# A minibinder against glutathione reductase

The target is glutathione reductase from Eubacteriales.

Target sequence: MEKLKAYLKNPCDQTLDALWEDSGSLFWVDWRDYDDAIVQYADGYLEDGDAVSAQVRDSSLERGFDMVITMGDKQVTVPYADSHADRDTTLIALSGILAPKYQLRWFMETLGGDTLAFCLLPAAAWAELEQEYTKPVVDFYFQPVTPESKMFALSMDEVWNLLEARREQNPTA

Starting minibinder: SDLPPLTPKAKDYKIRGFRELRKYVFDLGLEEFFQIIFELEEKAINNDFTEEEFQKFLKEQHKKVIEIIKSQ

Folding the sequences together gives this model.
Amino acid sequence: MEKLKAYLKNPCDQTLDALWEDSGSLFWVDWRDYDDAIVQYADGYLEDGDAVSAQVRDSSLERGFDMVITMGDKQVTVPYADSHADRDTTLIALSGILAPKYQLRWFMETLGGDTLAFCLLPAAAWAELEQEYTKPVVDFYFQPVTPESKMFALSMDEVWNLLEARREQNPTA
Amino acid sequence: SDLPPLTPKAKDYKIRGFRELRKYVFDLGLEEFFQIIFELEEKAINNDFTEEEFQKFLKEQHKKVIEIIKSQ
């Protein structure tokens, strides 16, 4: 939390580098990660007594498998397309099952790379950050993962346009 | 991909290795080079490199991209 707060207070190369290295704040996802491993990464950020897990099982559909995410009494079968899984659908389903106690956010400084970083905090912790640094600043750097999110599925043209828009909208500029 | 997850060291190197170069080409408005950098990252993770080969590949591609940019 310390390095994340330092970045939100003063976004610059030095505070970015410190946050970038902080595995206590960020976990990283790329195309070689297994989808169930992503759920395991998120589990490491939950408070004591909470757990999230995934099970992969065979399916007769073209994609060949289902993934089921479990948290306490909640369970979701990740709603992949019949023909293929995708990273965004995994992350959206994970965000959904972690709600309302936890909120998963995309670290927007990773927009444009093939490896994206995510920050998982209790919803109350996000509310405290928003109170201290304002909602526009927190949302600009840490975008909530919602059913409308498009992250790994972005085309390079979409990424470029988003980076241009982000440069124009930077609340700390 | 049937390749296993990257080792923590290889993943860490990839995460750091292209960040500054992507920012540099974006700040210069070099959209074609931005796409080339992304493709190089994809190529790096889609190959069955040893850790040493991975680092060598990334270093060589950084140098080539910088040389091409400087030649413009």
């Amino acid at each position: 939390m310390e390095k994340l707060k330092a970045y939100l207070k003063n976004p610059c190369d030095q505070t970015l580098d410190a946050l970038w290295e902080d595995s206590g704040s960020l976990f990283w996802v790329d195309w070689r990660d297994y989808d169930d491993a992503i759920v395991q990464y998120a589990d490491g950020y939950l408070e004591d007594g909470d757990a999230v897990s995934a099970q992969v099982r065979d399916s007769s559909l073209e994609r060949g498998f289902d993934m089921v995410i479990t948290m306490g009494d909640k369970q979701v079968t990740v709603p992949y397309a019949d023909s293929h899984a995708d990273r965004d659908t995994t992350l959206i389903a994970l965000s959904g099952i972690l709600a309302p106690k936890y909120q998963l956010r995309w670290f927007m400084e990773t927009l444009g790379g093939d490896t994206l970083a995510f920050c998982l905090l209790p919803a109350a912790a996000w509310a405290e950050l928003e109170q201290e640094y304002t909602k526009p600043v927190v949302d600009f750097y840490f975008q909530p993962v919602t059913p409308e999110s498009k992250m790994f599925a972005l085309s390079m043209d979409e990424v470029w346009n988003l980076l241009e828009a982000r440069r124009e909208q930077n609340p700390t500029a | 991909s049937d390749l296993p997850p990257l080792t923590p060291k290889a993943k860490d190197y990839k995460i750091r290795g292209f960040r500054e170069l992507r920012k540099y080409v974006f700040d210069l408005g070099l959209e074609e080079f931005f796409q080339i950098i992304f493709e190089l990252e994809e190529k790096a993770i889609n190959n069955d490199f040893t850790e040493e080969e991975f680092q060598k590949f990334l270093k060589e591609q950084h140098k080539k991209v910088i040389e091409i940019i400087k030649s413009q």

All structures and binding outcomes here are computational predictions, and none has been measured.

## Helix 1 and the target's Asp30 and Asp114

The first candidate carries p.Lys14Ser. In the starting design, our initial baseline, binder Lys14 forms salt bridges with the target's Asp30 and Asp114 and a hydrogen bond with its Thr115. Computed binding goes down. Serine finds no stable partner, and although binder Lys11 moves in on Asp30, binder Glu41 and Asn47 lose hydrogen bonds to the target. A short, neutral side chain presumably cannot bridge these carboxylates.

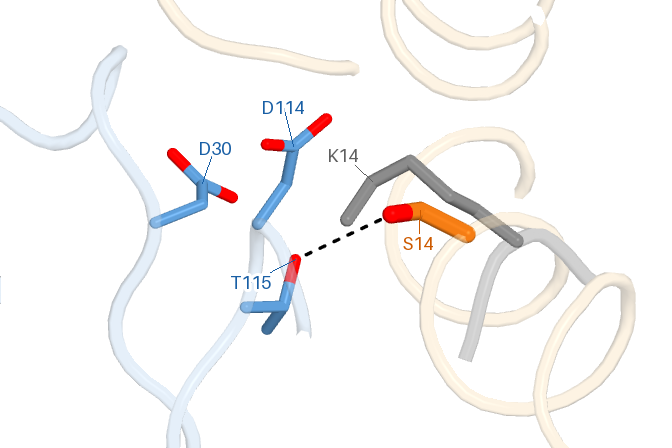
The p.Lys14Ser replacement beside Asp30, Asp114 and Thr115, with the old side chain gray, the new one orange and target residues blue. Each close-up shows one of several predicted models, with close polar atoms joined by dashes; the text counts only contacts that most of the models share.

Next comes p.Lys14Leu + p.Arg16Ile + p.Glu31Arg. Besides Lys14, this replaces Arg16, which grazes the target's Glu21, and Glu31 in helix 2, which lies against target Trp160 near the similarly charged Asp157. The candidate ranks far worse. No reliable binding mode emerges, and this result alone cannot apportion the blame.

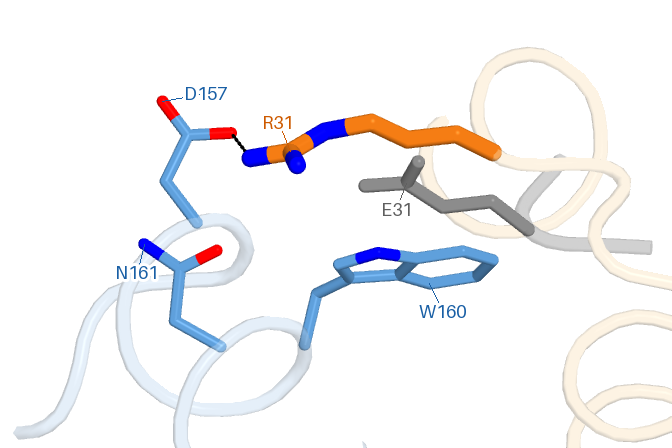
The p.Glu31Arg replacement with target Asp157, Trp160 and Asn161.

In p.Arg16Gly + p.Arg22Lys + p.Leu30Ser, the main contact at stake is that of Arg22 with the target's Gly112 and Gly113; Arg16 and Leu30 only brush target Glu21 and Trp160, respectively. Predicted affinity decreases sharply, and the binder's placement becomes uncertain. Glycine and serine could weaken the binder's helices, but their effects are inseparable from that of the lysine.

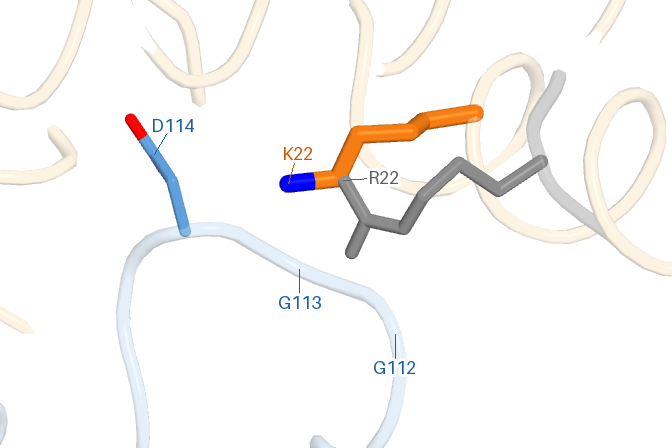
The p.Arg22Lys replacement overlaid on the baseline pose, near target Gly112, Gly113 and Asp114.

Taken alone, p.Lys14Leu puts a hydrocarbon where lysine meets the target's Asp30, Asp114 and Thr115. It is strongly disfavored by the calculation, with no convincing complex to inspect. Leucine probably leaves the aspartates shielded from water without a countercharge, which could also account for the earlier triple replacement that included it.

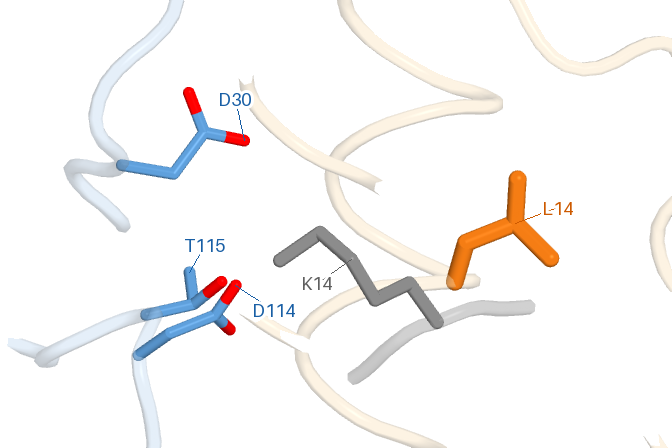
The p.Lys14Leu replacement overlaid on the baseline pose, with target Asp30, Asp114 and Thr115.

## The N-terminal loop and helix 2

With p.Pro4Tyr we turn to the binder's N-terminal loop, where the Pro4 backbone hydrogen-bonds to target Arg32. This one ranks worse. The binder shifts, the tyrosine only skims target Gly44, and binder Pro5 and Leu6 come away from target Tyr34 and Arg32. The bulky ring may not fit the loop's original path.

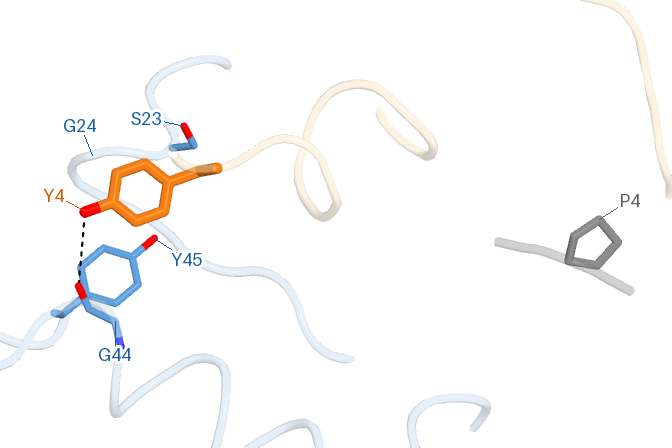
The p.Pro4Tyr replacement, with the old binder overlaid on the new pose, near target Ser23, Gly24, Gly44 and Tyr45.

The replacement p.Phe34Lys concerns a helix 2 ring that sits against the target's Gly112, Met156, Val159, Trp160 and Leu163. Computed binding goes up substantially, and this becomes the baseline. Lys34 keeps the contact with Met156 while the binder resettles: its Phe18 and Ile15 backbone engage target Trp20, and its Glu31 leaves target Asp157.

Trading phenylalanine for lysine on a hydrophobic patch looks unpromising, so I would attribute the gain to the new pose. Binder Leu30 now covers much of that patch, and binder Arg22 reaches target Glu109.

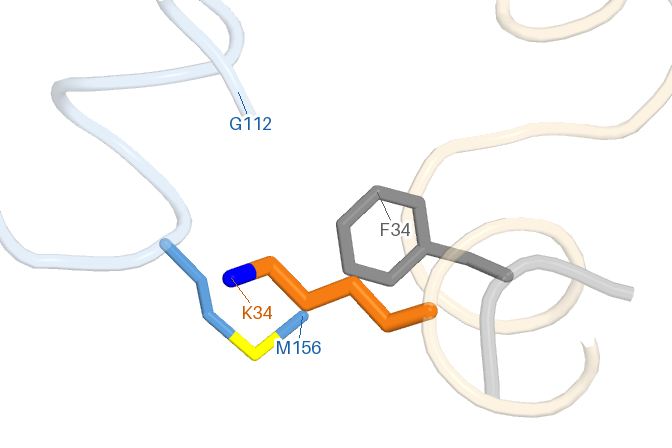
The p.Phe34Lys replacement, with the old binder overlaid on the new pose, beside target Gly112 and Met156.

## Helix 1, from the target's Trp20 to its Arg167

On this baseline, p.Ile15Thr alters a side chain nestled among the target's Trp20, Trp28 and Thr115, with its backbone hydrogen-bonded to Trp20. The change is predicted to destabilize the complex severely. No dependable pose remains; threonine may simply offer too little nonpolar reach toward the tryptophans.

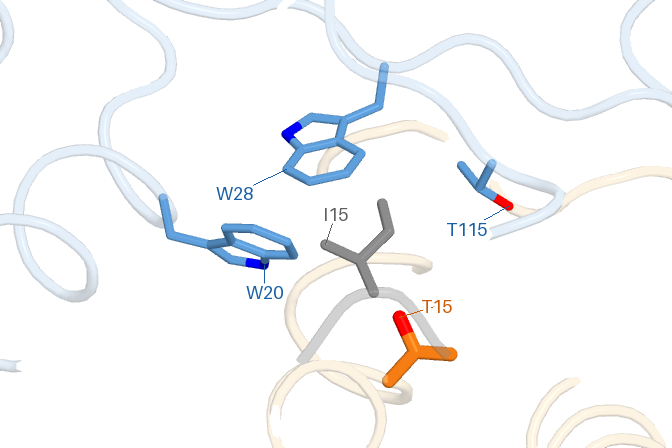
The p.Ile15Thr replacement overlaid on the baseline pose, with target Trp20, Trp28 and Thr115.

Further along helix 1, p.Phe26Tyr adds a hydroxyl to the ring that rests on the target's Trp160, Leu163, Glu164 and Arg167. It ranks far worse, and the model cannot place the binder with confidence. Perhaps the site has neither room nor a partner for a polar tip.

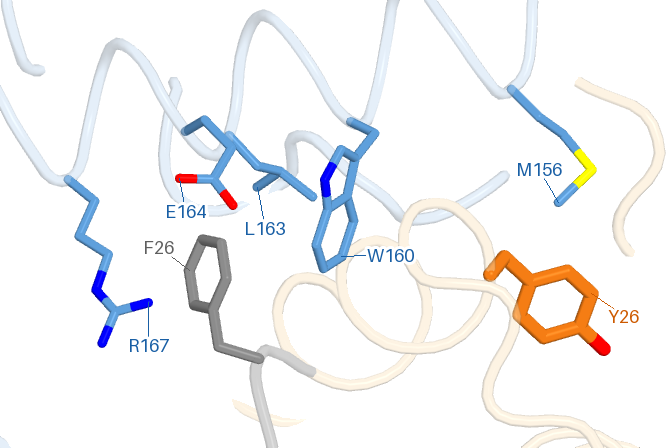
The p.Phe26Tyr replacement overlaid on the baseline pose, among target Met156, Trp160, Leu163, Glu164 and Arg167.

Now p.Arg22Lys appears by itself. In the current pose, Arg22 leans on target Trp20 and holds target Glu109 through a salt bridge and a hydrogen bond to its backbone. Predicted affinity drops steeply, leaving the docking unresolved. Charge is conserved, so in this background the pose may depend on arginine's reach and broad guanidinium group.

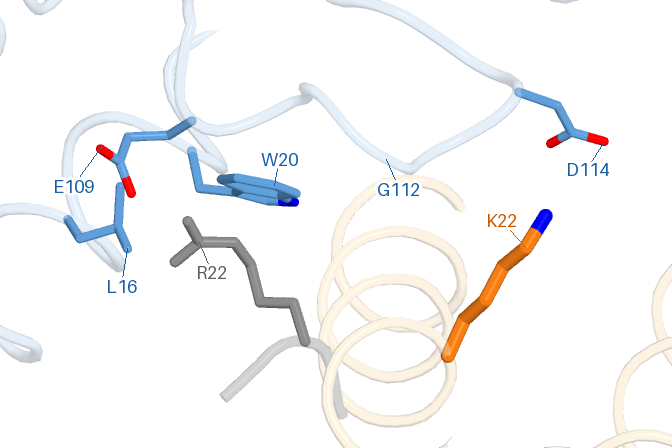
The p.Arg22Lys replacement overlaid on the baseline pose, near target Leu16, Trp20, Glu109, Gly112 and Asp114.

## The target's strands and flanking helices

The candidate p.Leu6Trp + p.Lys11Phe + p.Leu30Glu spans the interface. Leu6 touches target Arg32; Lys11 lies along target Trp28, hydrogen-bonds to its backbone and pairs with Asp33; Leu30 covers target Met156, Val159 and Trp160. The calculation strongly disfavors the combination. In a shifted pose, binder Trp6 meets target Tyr41, binder Phe11 meets target Glu21, and binder Glu30 sits by target Trp160 and Asp157. Lost polar anchoring and an acid near another acid are both plausible costs, though neither is isolated.

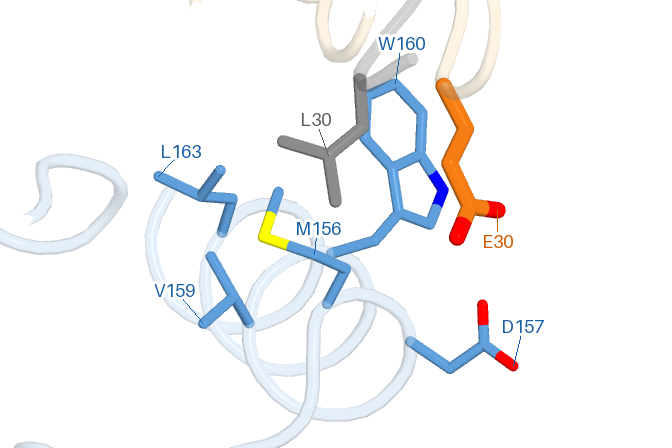
The p.Leu30Glu replacement with target Met156, Asp157, Val159, Trp160 and Leu163.

Another conservative exchange, p.Arg19Lys, involves an arginine that pairs with target Asp17, hydrogen-bonds to the Asp13 backbone and rests on Leu16 and Trp20. Computed binding falls a long way, with no trustworthy pose. Lysine probably cannot span the polar partners while also covering the nonpolar ones.

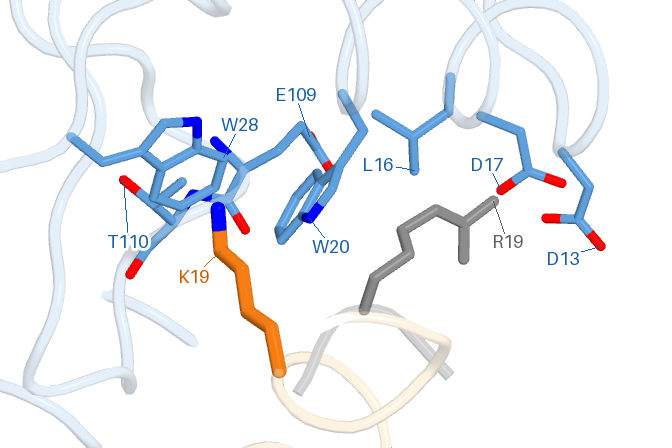
The p.Arg19Lys replacement overlaid on the baseline pose, with target residues including Asp13, Leu16, Asp17 and Trp20.

Back in the loop, p.Leu6Val shortens the side chain lying against target Arg32. The candidate ranks far below the baseline and has no well-defined placement. That modest contact does not explain so large an effect.

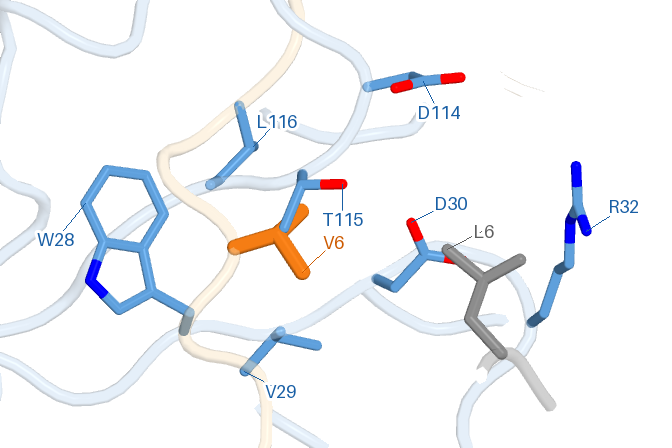
The p.Leu6Val replacement overlaid on the baseline pose, with target residues including Trp28, Asp30 and Arg32.

With p.Ile15Lys we revisit the position between the target's Trp20, Trp28 and Thr115. Predicted affinity increases, and the lysine is carried forward. It retains the backbone hydrogen bond to Trp20 and the contact with Trp28, while binder Leu6 and Lys11 gain contacts with target Asp30 and Thr115, respectively. Lysine's long aliphatic stem can likely lie along an indole as threonine cannot, and its charge may suit this acidic surface.

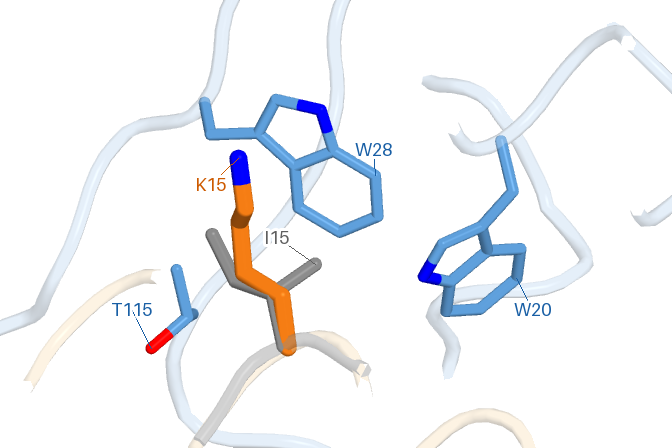
The p.Ile15Lys replacement with target Trp20, Trp28 and Thr115.

The combination p.Arg19Tyr + p.Arg22Asn + p.Phe26Gln rewrites one face of helix 1. Arg19 currently pairs with target Asp13 and Asp17, Arg22 with Glu109, and Phe26 rests on the helix bearing Trp160. It is predicted to destabilize the complex greatly. Binder Tyr19 still contacts target Leu16 and Trp20 and hydrogen-bonds to Asp17, but binder Asn22 hardly reaches Glu109. Binder Gln26 touches target Arg167 and bonds to the Leu163 backbone, abandoning Trp160. Neutral hydrogen bonds seem poor compensation for the salt bridges and aromatic packing lost together.

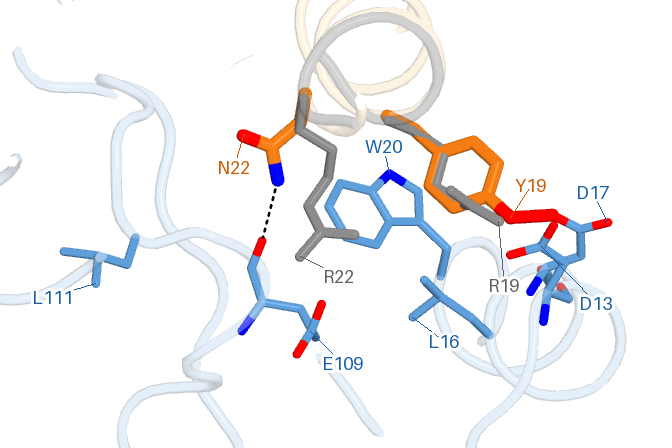
The p.Arg19Tyr and p.Arg22Asn replacements near target Asp13, Leu16, Asp17, Trp20, Glu109 and Leu111.

## The target's loops around Arg32 and Leu111

In p.Leu3Lys + p.Arg22Lys + p.Glu32Leu, the outgoing Leu3 contacts the target's Trp31 and Arg32, Arg22 engages its Trp20 and Glu109, and Glu32 has no lasting partner on the target. This candidate ranks better and becomes the baseline. Lys3 keeps leucine's contacts despite the nearby positive charge of Arg32, and Leu32 stays out of the interface. Lys22 gives up the salt bridge and hydrogen-bonds to the backbone of target Glu109 and Leu111.

Since p.Arg22Lys fared so poorly alone, its effect evidently depends on context, which now also includes binder Lys15. A more positive net charge may help, but no single replacement can be credited.

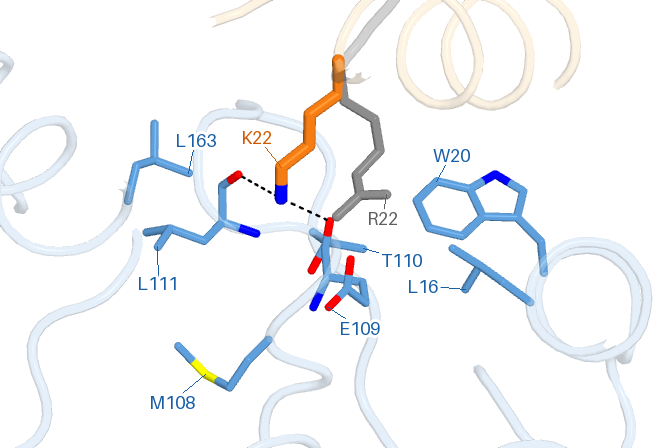
The p.Arg22Lys replacement with target residues including Trp20, Glu109 and Leu111.

Then comes p.Lys3Gln + p.Phe26Val + p.Ile45Trp. Lys3 lies on target Trp31 and Arg32, Phe26 spans target Trp160, Leu163, Glu164 and Arg167, and Ile45 in helix 2 just reaches Arg32. Computed binding goes down. Gln3 keeps Trp31 and Trp45 settles against Arg32, but Val26 retains only Arg167. Binder Pro4 and Lys22 also lose their hydrogen bonds to target Arg32 and Leu111. The reduced coverage at position 26 is my main suspect, although it is not tested separately.

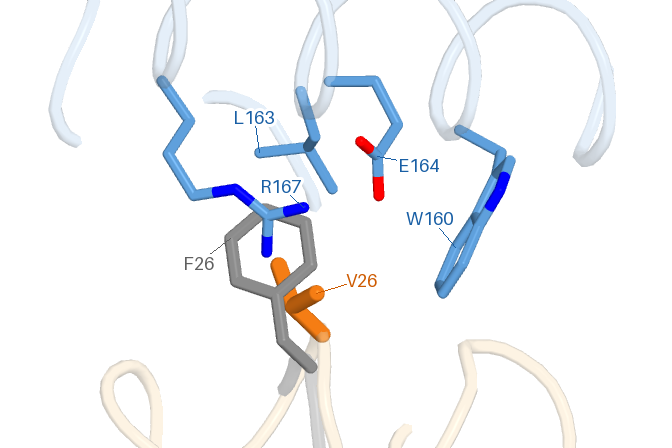
The p.Phe26Val replacement with target Trp160, Leu163, Glu164 and Arg167.

The replacement p.Pro4Glu returns to the residue whose backbone bonds to target Arg32. Predicted affinity is essentially unchanged, so the baseline keeps proline. Glutamate makes the same bond and adds no salt bridge. Set beside the tyrosine result, this suggests that the side chain mainly needs to leave the backbone undisturbed.

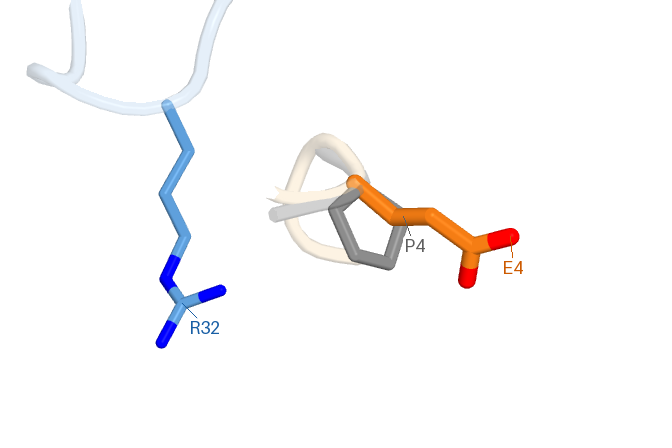
The p.Pro4Glu replacement beside target Arg32.

With p.Lys14Phe, an aromatic ring replaces the lysine that links the target's Asp30, Asp114 and Thr115. The calculation disfavors it. Phe14 contacts target Trp31 instead, binder Lys3 and Glu41 lose that tryptophan, and binder Lys11 again pairs with Asp30. As with serine and leucine, the missing positive charge is the likeliest cause.

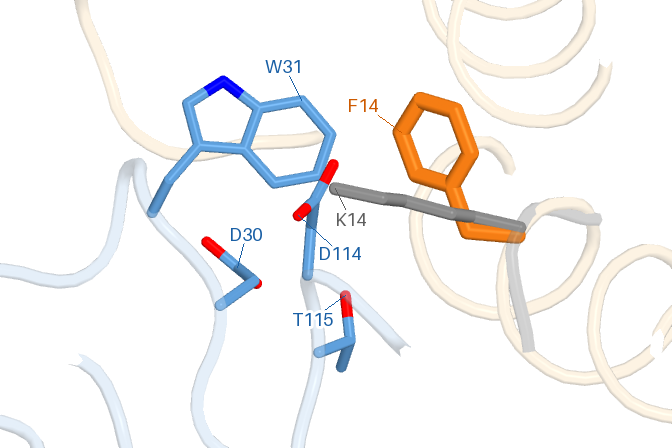
The p.Lys14Phe replacement with target Asp30, Trp31, Asp114 and Thr115.

The best design overall carries p.Leu3Lys + p.Ile15Lys + p.Arg22Lys + p.Glu32Leu + p.Phe34Lys. It ranks far better than the start, and its interface is predicted with confidence.

Final minibinder: SDKPPLTPKAKDYKKRGFRELKKYVFDLGLELFKQIIFELEEKAINNDFTEEEFQKFLKEQHKKVIEIIKSQ

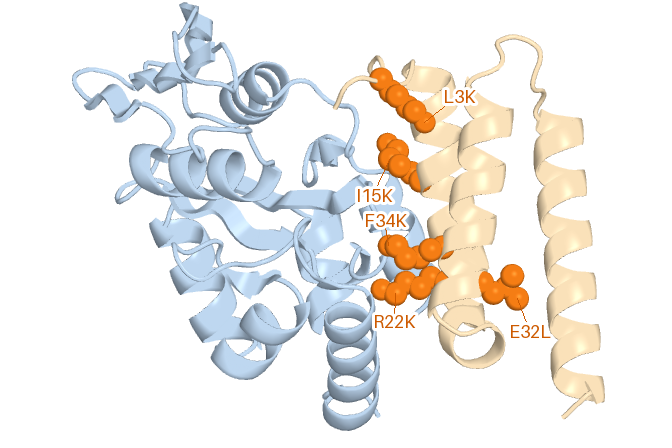
The whole final complex, with the target pale blue, the binder pale orange and the side chains that differ from the start as orange spheres.

## What this target wants

The predictions favor long, basic side chains along binder helix 1. Lys14 serves the target's Asp30 and Asp114, Lys11 its Trp28 and Asp33, and Arg19 its Asp13 and Asp17. Position 15 prefers lysine to isoleucine against target Trp28, while binder Phe18 covers target Trp20. Position 22 supplies hydrogen bonds around target Glu109, with arginine or lysine depending on the background.

On the target's Met156 to Arg167 helix, the favored arrangement uses binder Phe26 and Leu30 for hydrophobic coverage, with lysine preferred to phenylalanine at 34. The binder's loop does best with Leu6 and an intact backbone bond from position 4 to target Arg32.

The calculations argue against neutral residues at binder position 14, shortening at 6 or 15, and tyrosine at 4. They also warn against assuming that similar residues are interchangeable: lysine at 19 and tyrosine at 26 each carry a large predicted cost.